# Shaping a minibinder against a mycobacterial Mce protein

The target, an Mce protein from Mycobacteriaceae: MADDDDAAEPEIEQQESDEAGPSRGRSPIRSALGVGLATLVALTGLAGWTGYRVYDEHRNEQRHEAFLEVARQGAVNLTTIDYRKVDEDVARILDSASGTFHDDFQNRAKPFVDVVKQARSTSEGTVIDAGMESETADSAQVLVAVKVKSTVADGTPAEPRSWRMRVAVQKTGADEYKVSNVTFVP

The starting binder, 70 residues long: ETLRRAIRELLEGPNPDAFMPVFANIADALEEAIASGDPDDEEAVRELARLFREFIEAWRERRRRRRRRR

This is the structural model for those sequences.
């Protein structure tokens, strides 16, 4: 009889390759907690990182689009004037204006209204294109191309004319953007 | 006359650029009405068109002077 049960039994008992699948007997609760906790932390960190990046990019795109839309609307407001309701048209321009542009336009609104009424002018502006020229976190310069069709006192409308305007937009609040300057671009 | 005064007040103010597209479009519309042969008061329409063109040219000349004064 060979003595095959002496040293091999104790040493195999610690090596027990035959129990690899179901025998996680050396503290499987602590290993499972460690793996579960590490996995949870990794998933939470990944979700947080991914959510932050999506949120940050979405906010930047929203601000970028807001600057463009306010610039487009400002150009339409300035080029769409009807002598029959020019006081309302002026109010709309002032509501969307800020800073010195607002104050300058307001101080000169009465002579502007007088000119439009005496000419019996009706104009309608349509945005052809708008492009961001420059942008910061709280301001932008937008080039807006508008096509303006004008009529005097029920006459035949003139051929539409294209105008290029540089519209400065300022962020004046968390969700508030206003036109702060307009320059005519030749 | 009162219109001329109103337009001068707009041009002498600090930011006439905001009004120039409207004035240019009014001038274009007046000239188109004349060209169409509309039998309305053509003489008054011609005078208004001349007035707006005059102020537009004055505004353009002032811009050139400000740029060249340097």
């Amino acid at each position: 009889m060979a003595d095959d049960d002496d040293a091999a039994e104790p040493e195999i008992e610690q090596q027990e390759s035959d129990e690899a699948g179901p025998s996680r007997g050396r503290s499987p609760i602590r290993s499972a907690l460690g793996v579960g906790l590490a996995t949870l932390v990794a998933l939470t960190g990944l979700a947080g990182w991914t959510g932050y990046r999506v949120y940050d990019e979405h906010r930047n795109e929203q601000r970028h689009e807001a600057f463009l839309e306010v610039a487009r609307q400002g150009a339409v407001n300035l080029t769409t004037i009807d002598y029959r309701k020019v006081d309302e048209d002026v109010a709309r321009i002032l509501d969307s204006a800020s800073g010195t542009f607002h104050d300058d336009f307001q101080n000169r609104a009465k002579p502007f209204v007088d000119v439009v009424k005496q000419a019996r002018s009706t104009s309608e502006g349509t945005v052809i294109d708008a492009g961001m020229e420059s942008e910061t976190a709280d301001s932008a310069q937008v080039l807006v191309a508008v096509k303006v069709k004008s009529t005097v006192a029920d006459g035949t409308p003139a051929e539409p004319r294209s105008w290029r305007m540089r519209v400065a937009v300022q962020k004046t609040g968390a969700d508030e953007y206003k036109v702060s300057n307009v320059t005519f671009v030749p | 006359e009162t219109l001329r005064r109103a337009i001068r007040e707009l041009l002498e103010g600090p930011n006439p650029d905001a009004f120039m597209p409207v004035f240019a479009n009014i001038a274009d519309a007046l000239e188109e009405a004349i060209a169409s042969g509309d039998p309305d008061d053509e003489e008054a329409v011609r005078e208004l068109a001349r007035l707006f063109r005059e102020f537009i040219e004055a505004w353009r000349e002032r811009r050139r002077r400000r740029r060249r004064r340097r």

The site spans a helical stretch of the target, from Phe101 to Ala119, and neighbouring strands and loops that include Val152, Arg161 and Phe184. Every structure and effect described here comes from computer prediction rather than measurement. Each mutant is compared with the parent, the best design so far.

## Binder helices 1 and 2 and their connecting loop

The starting binder has no reliable pose, so its contacts are unknown. The first mutant enlarges two helix 2 residues with V22I and N25Y. It is expected to bind less tightly. No pose emerges to explain why.

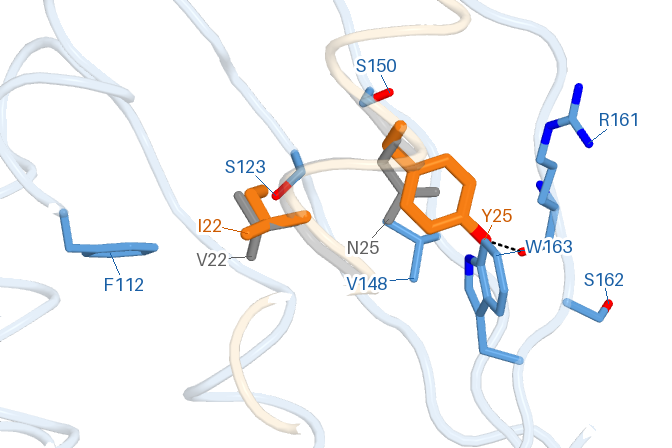
V22I and N25Y near target Phe112, Ser150 and Trp163, with old side chains gray, new ones orange and target residues blue. Throughout, dashed lines are the polar contacts of just the one model drawn; the text goes by what most predictions agree on, which may be fewer bonds.

Next come L10M in helix 1, G13Q in the loop and F19L in helix 2. Predicted affinity declines, and the placement stays uncertain.

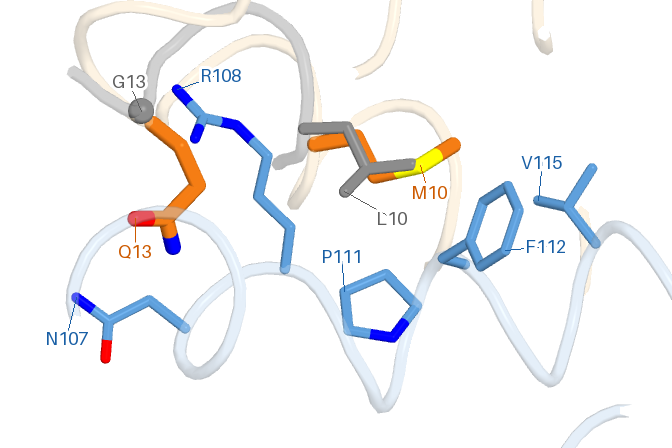
L10M and G13Q with target Arg108, Pro111 and Phe112.

V22A and F23P shrink adjacent hydrophobic residues in helix 2. I read the prediction as a loss for binding. Again there is no dependable pose, though proline may disrupt the helix.

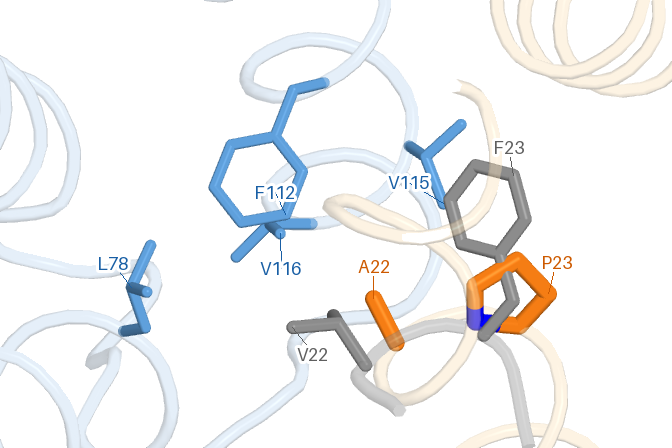
V22A and F23P with target Leu78, Phe112 and Val115.

V22R adds a charge to helix 2, alongside F23L and L30M. With these in place, the modelled binder engages the target worse than the parent does, and still finds no definite position.

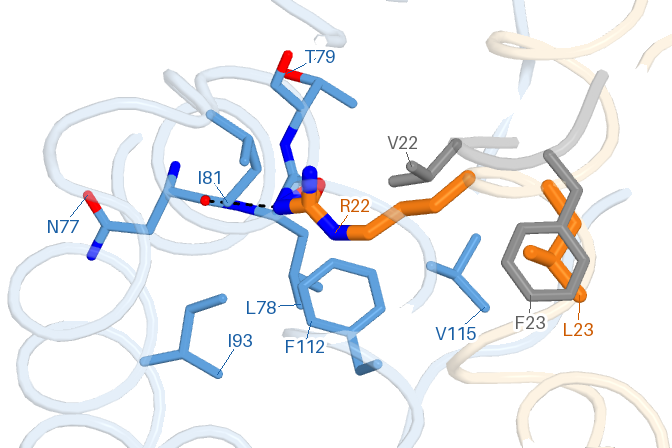
V22R and F23L with target Leu78, Ile81 and Phe112.

A6N, N15S and N25G alter helix 1, the loop and helix 2, respectively. The computed verdict is probably a better binder, and this becomes the parent. A pose now appears: Asn6 rests on target Pro111, Ser15 makes a backbone hydrogen bond with Arg108, and Gly25 grazes Ser150. Since tyrosine at 25 was in a losing mutant, a small residue may let helix 2 settle closer, but no change is isolated.

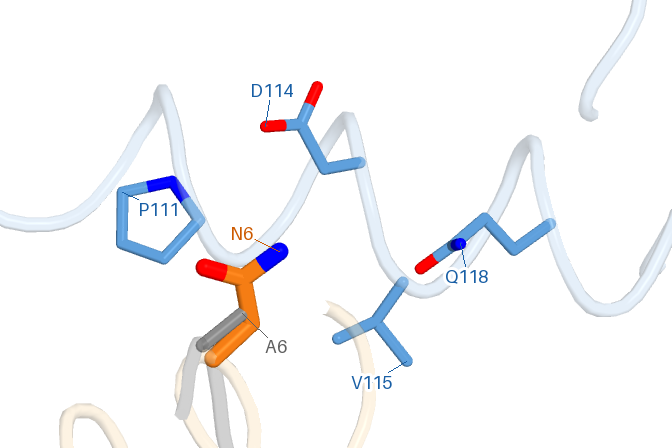
A6N with target Pro111, Asp114 and Val115.

## The face around target Pro111 and Val115

L10I reshapes a residue lying against target Arg108, Pro111 and Phe112, while L48M alters a helix 3 residue with no lasting contact. If both are made, the binder is predicted to bind better, so both stay. Ile10 keeps the same partners and Met48 reaches Ala119. Binder Glu9 gains a backbone hydrogen bond with Arg108, which Pro14 stops touching. Snugger hydrophobic packing at either position could be responsible.

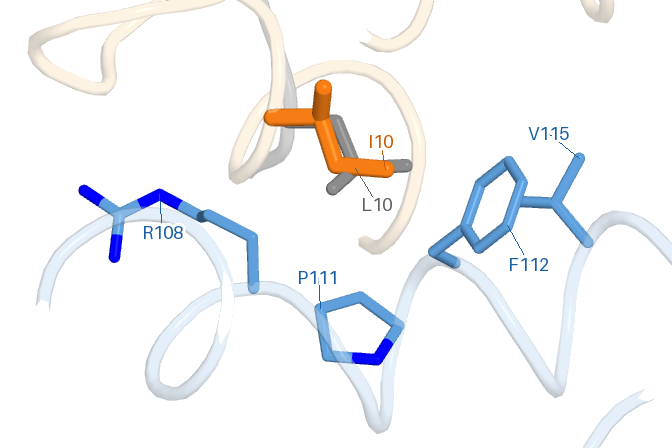
L10I with target Arg108, Pro111 and Phe112.

I7M, F23W and D28S replace Ile7, which touches target Val115; Phe23, which touches Phe112 and Val115; and Asp28, which forms a salt bridge with Arg161. This mutant is expected to bind far less tightly. Met7 only brushes Val115, Trp23 loses Phe112, and binder Ala18 leaves Phe105. Neutral Ser28 cannot keep the salt bridge, so both packing and charge pairing probably suffer.

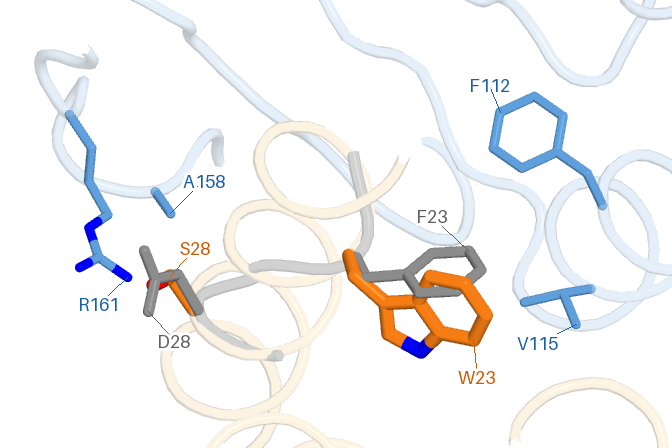
F23W and D28S with target Phe112, Val115 and Arg161.

E9R reverses the charge of Glu9, which meets target Pro111 and hydrogen bonds to Arg108 through backbone. L30M accompanies it, at a residue touching Val152. Predicted affinity improves, giving a new parent. Arg9 keeps Pro111, binder Pro14 takes over the Arg108 bond, and binder Ala29 reaches Ser150. Flexible Met30 spans Val152 and Ala119, which Met48 releases. The gain may come from this general resettling.

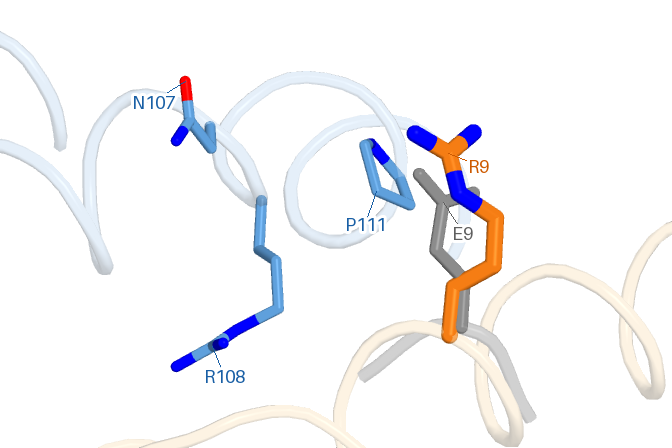
E9R with target Asn107, Arg108 and Pro111.

N6V, P16S and D38N affect Asn6, on target Pro111; Pro16, which skims Arg108; and Asp38, which hydrogen bonds to the Thr156 backbone. To my eye, the prediction is a loss for binding. Val6 adds Val115 and binder Ser15 gains Phe101 and Asp104, but binder Leu3 loses Val115, Ser16 has no steady partner and Asn38 forfeits the hydrogen bond. Losing that bond, or proline's stiffness, may outweigh the additions.

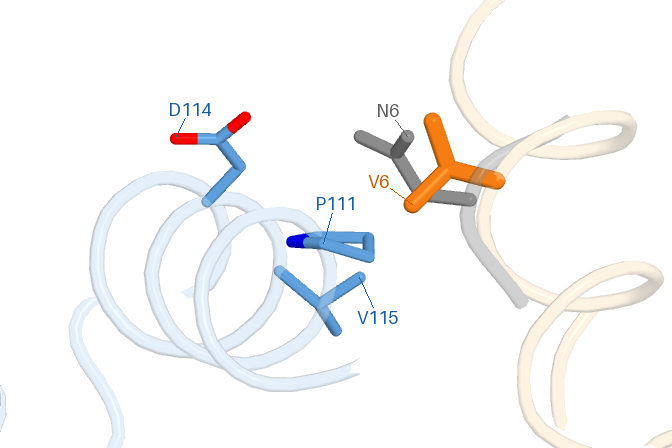
N6V with target Pro111, Asp114 and Val115.

L3Y and I7V alter two residues touching target Val115, with Leu3 also meeting Gln118. D17W replaces an aspartate that lies against Thr183 and Phe184 and hydrogen bonds to the latter's backbone. With these in place, modelled engagement is far worse than the parent's. All three keep their packing partners, but the backbone bonds from positions 17 and 38 vanish, and binder Phe52 leaves Val115. Tryptophan cannot accept a hydrogen bond as aspartate does, a plausible part of the cost.

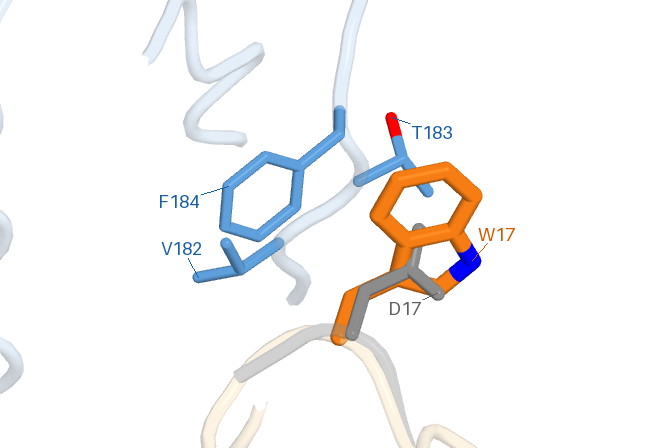
D17W with target Val182, Thr183 and Phe184.

F23W returns at the residue touching target Phe112 and Val115, now with R60Y, which removes a positive charge near target Arg161. The computed verdict is probably a much worse binder. Trp23 keeps both partners and Tyr60 hardly meets Arg161, so the contacts explain little. Both Trp23 mutants fare badly, suggesting the larger ring fits poorly, although it is never tested alone.

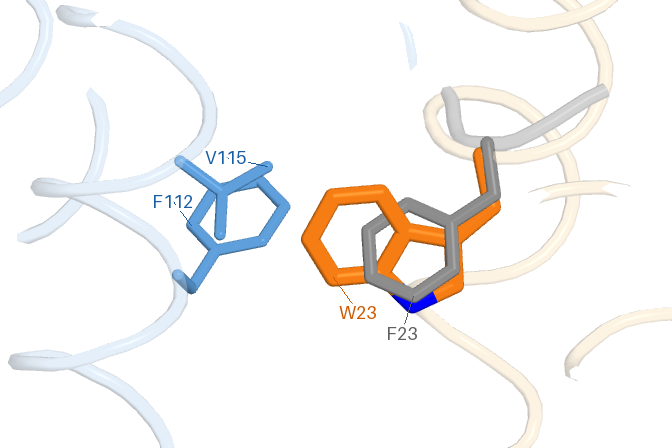
F23W with target Phe112 and Val115.

## The target's Thr156 loop and the surroundings of Phe105

A24V enlarges a residue on target Trp163, D38E lengthens the one bonded to the Thr156 backbone, and R63M replaces one that packs and hydrogen bonds with Phe184. If these are made, the binder should bind better by prediction, and all three carry forward. Val24 adds Arg161, while Glu38 adds Gly155 and a second hydrogen bond to Thr156. Met63 disengages, and binder Pro14 loses Arg108. Valine's bulk and glutamate's reach may more than compensate.

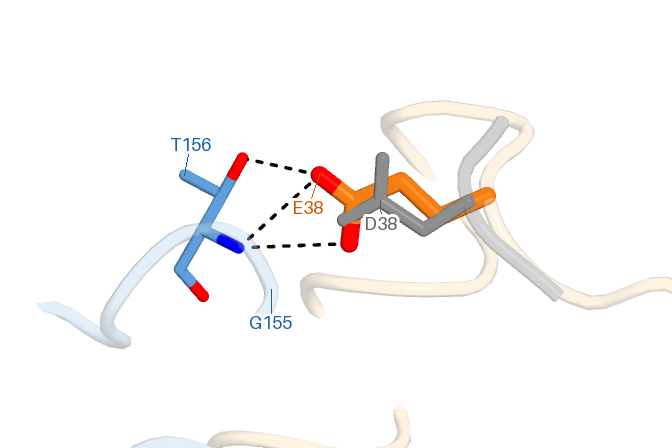
D38E with target Gly155 and Thr156.

M30L restores leucine where methionine touches target Ala119 and Val152, and E32A trims a residue lying on Thr156 and Ala158. The binder is expected to bind about as tightly, and the parent stays. Leu30 keeps only Val152, and Ala32 just grazes the loop. The lost contacts seem dispensable, which cautions against crediting Met30 for the earlier gain.

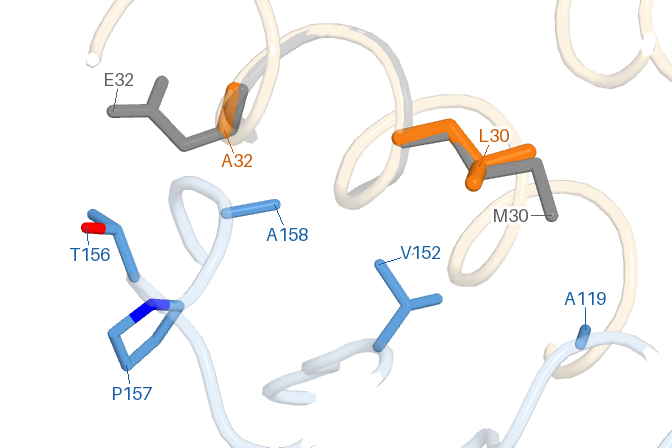
M30L and E32A with target Ala119, Val152, Thr156 and Ala158.

T2E changes a residue with no steady partner, and P14G removes a ring resting on target Asp104. Predicted affinity declines. Glu2 sits near negatively charged Asp114, Gly14 makes no lasting contact, and binder Ile10 loses Arg108. Repulsion and a floppier loop are both plausible causes.

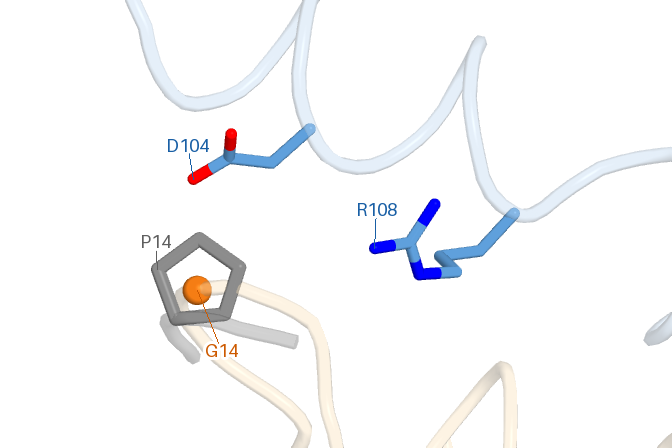
P14G with target Asp104 and Arg108.

A18R and F19W enlarge Ala18, on target Phe101 and Phe105, and Phe19, on Phe105, Arg108 and Phe112. They come with R60Y, near Arg161. I take the prediction as a large loss for binding. The mutant has no reliable pose, perhaps because this aromatic patch cannot accommodate extra bulk or charge.

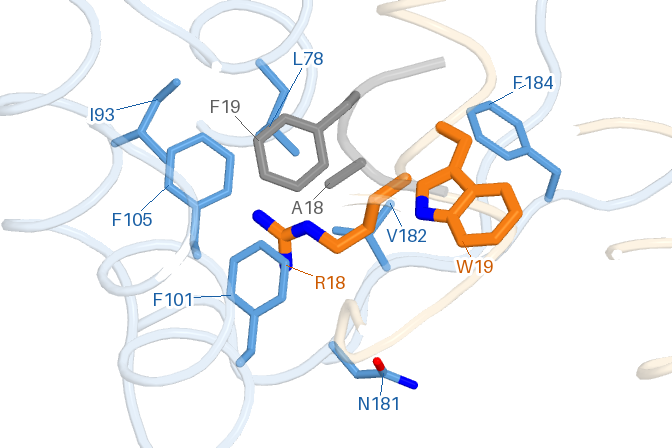
A18R and F19W, laid onto the parent's pose, with target Phe101, Phe105 and Phe184.

## The whole interface

The best design carries A6N, E9R, L10I, N15S, A24V, N25G, L30M, D38E, L48M and R63M. It has a confident pose and is predicted to bind far better than the start.

Its sequence: ETLRRNIRRILEGPSPDAFMPVFVGIADAMEEAIASGEPDDEEAVREMARLFREFIEAWRERMRRRRRRR

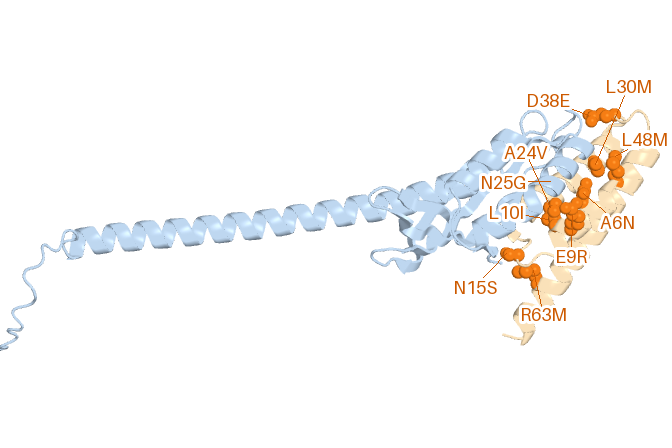
The final complex, target pale blue and binder pale orange, with side chains that differ from the start as orange spheres.

The predictions favor a closely fitted hydrophobic face. Binder Ile10, Phe19, Val22 and Phe23 gather around target Phe112, small Ala18 meets Phe101 and Phe105, and Val24 meets Trp163. They also favor glycine at 25, proline at 14 and serine at 15, with either leucine or methionine at 30.

Around that face, they favor acidic side chains with specific partners: binder Asp17 for the Phe184 backbone, Asp28 for Arg161 and Glu38 for Thr156. They argue against removing those acids, adding bulk at 18, 19 or 23, or placing a negative charge near target Asp114. Because every mutant combines changes, each preference remains an inference.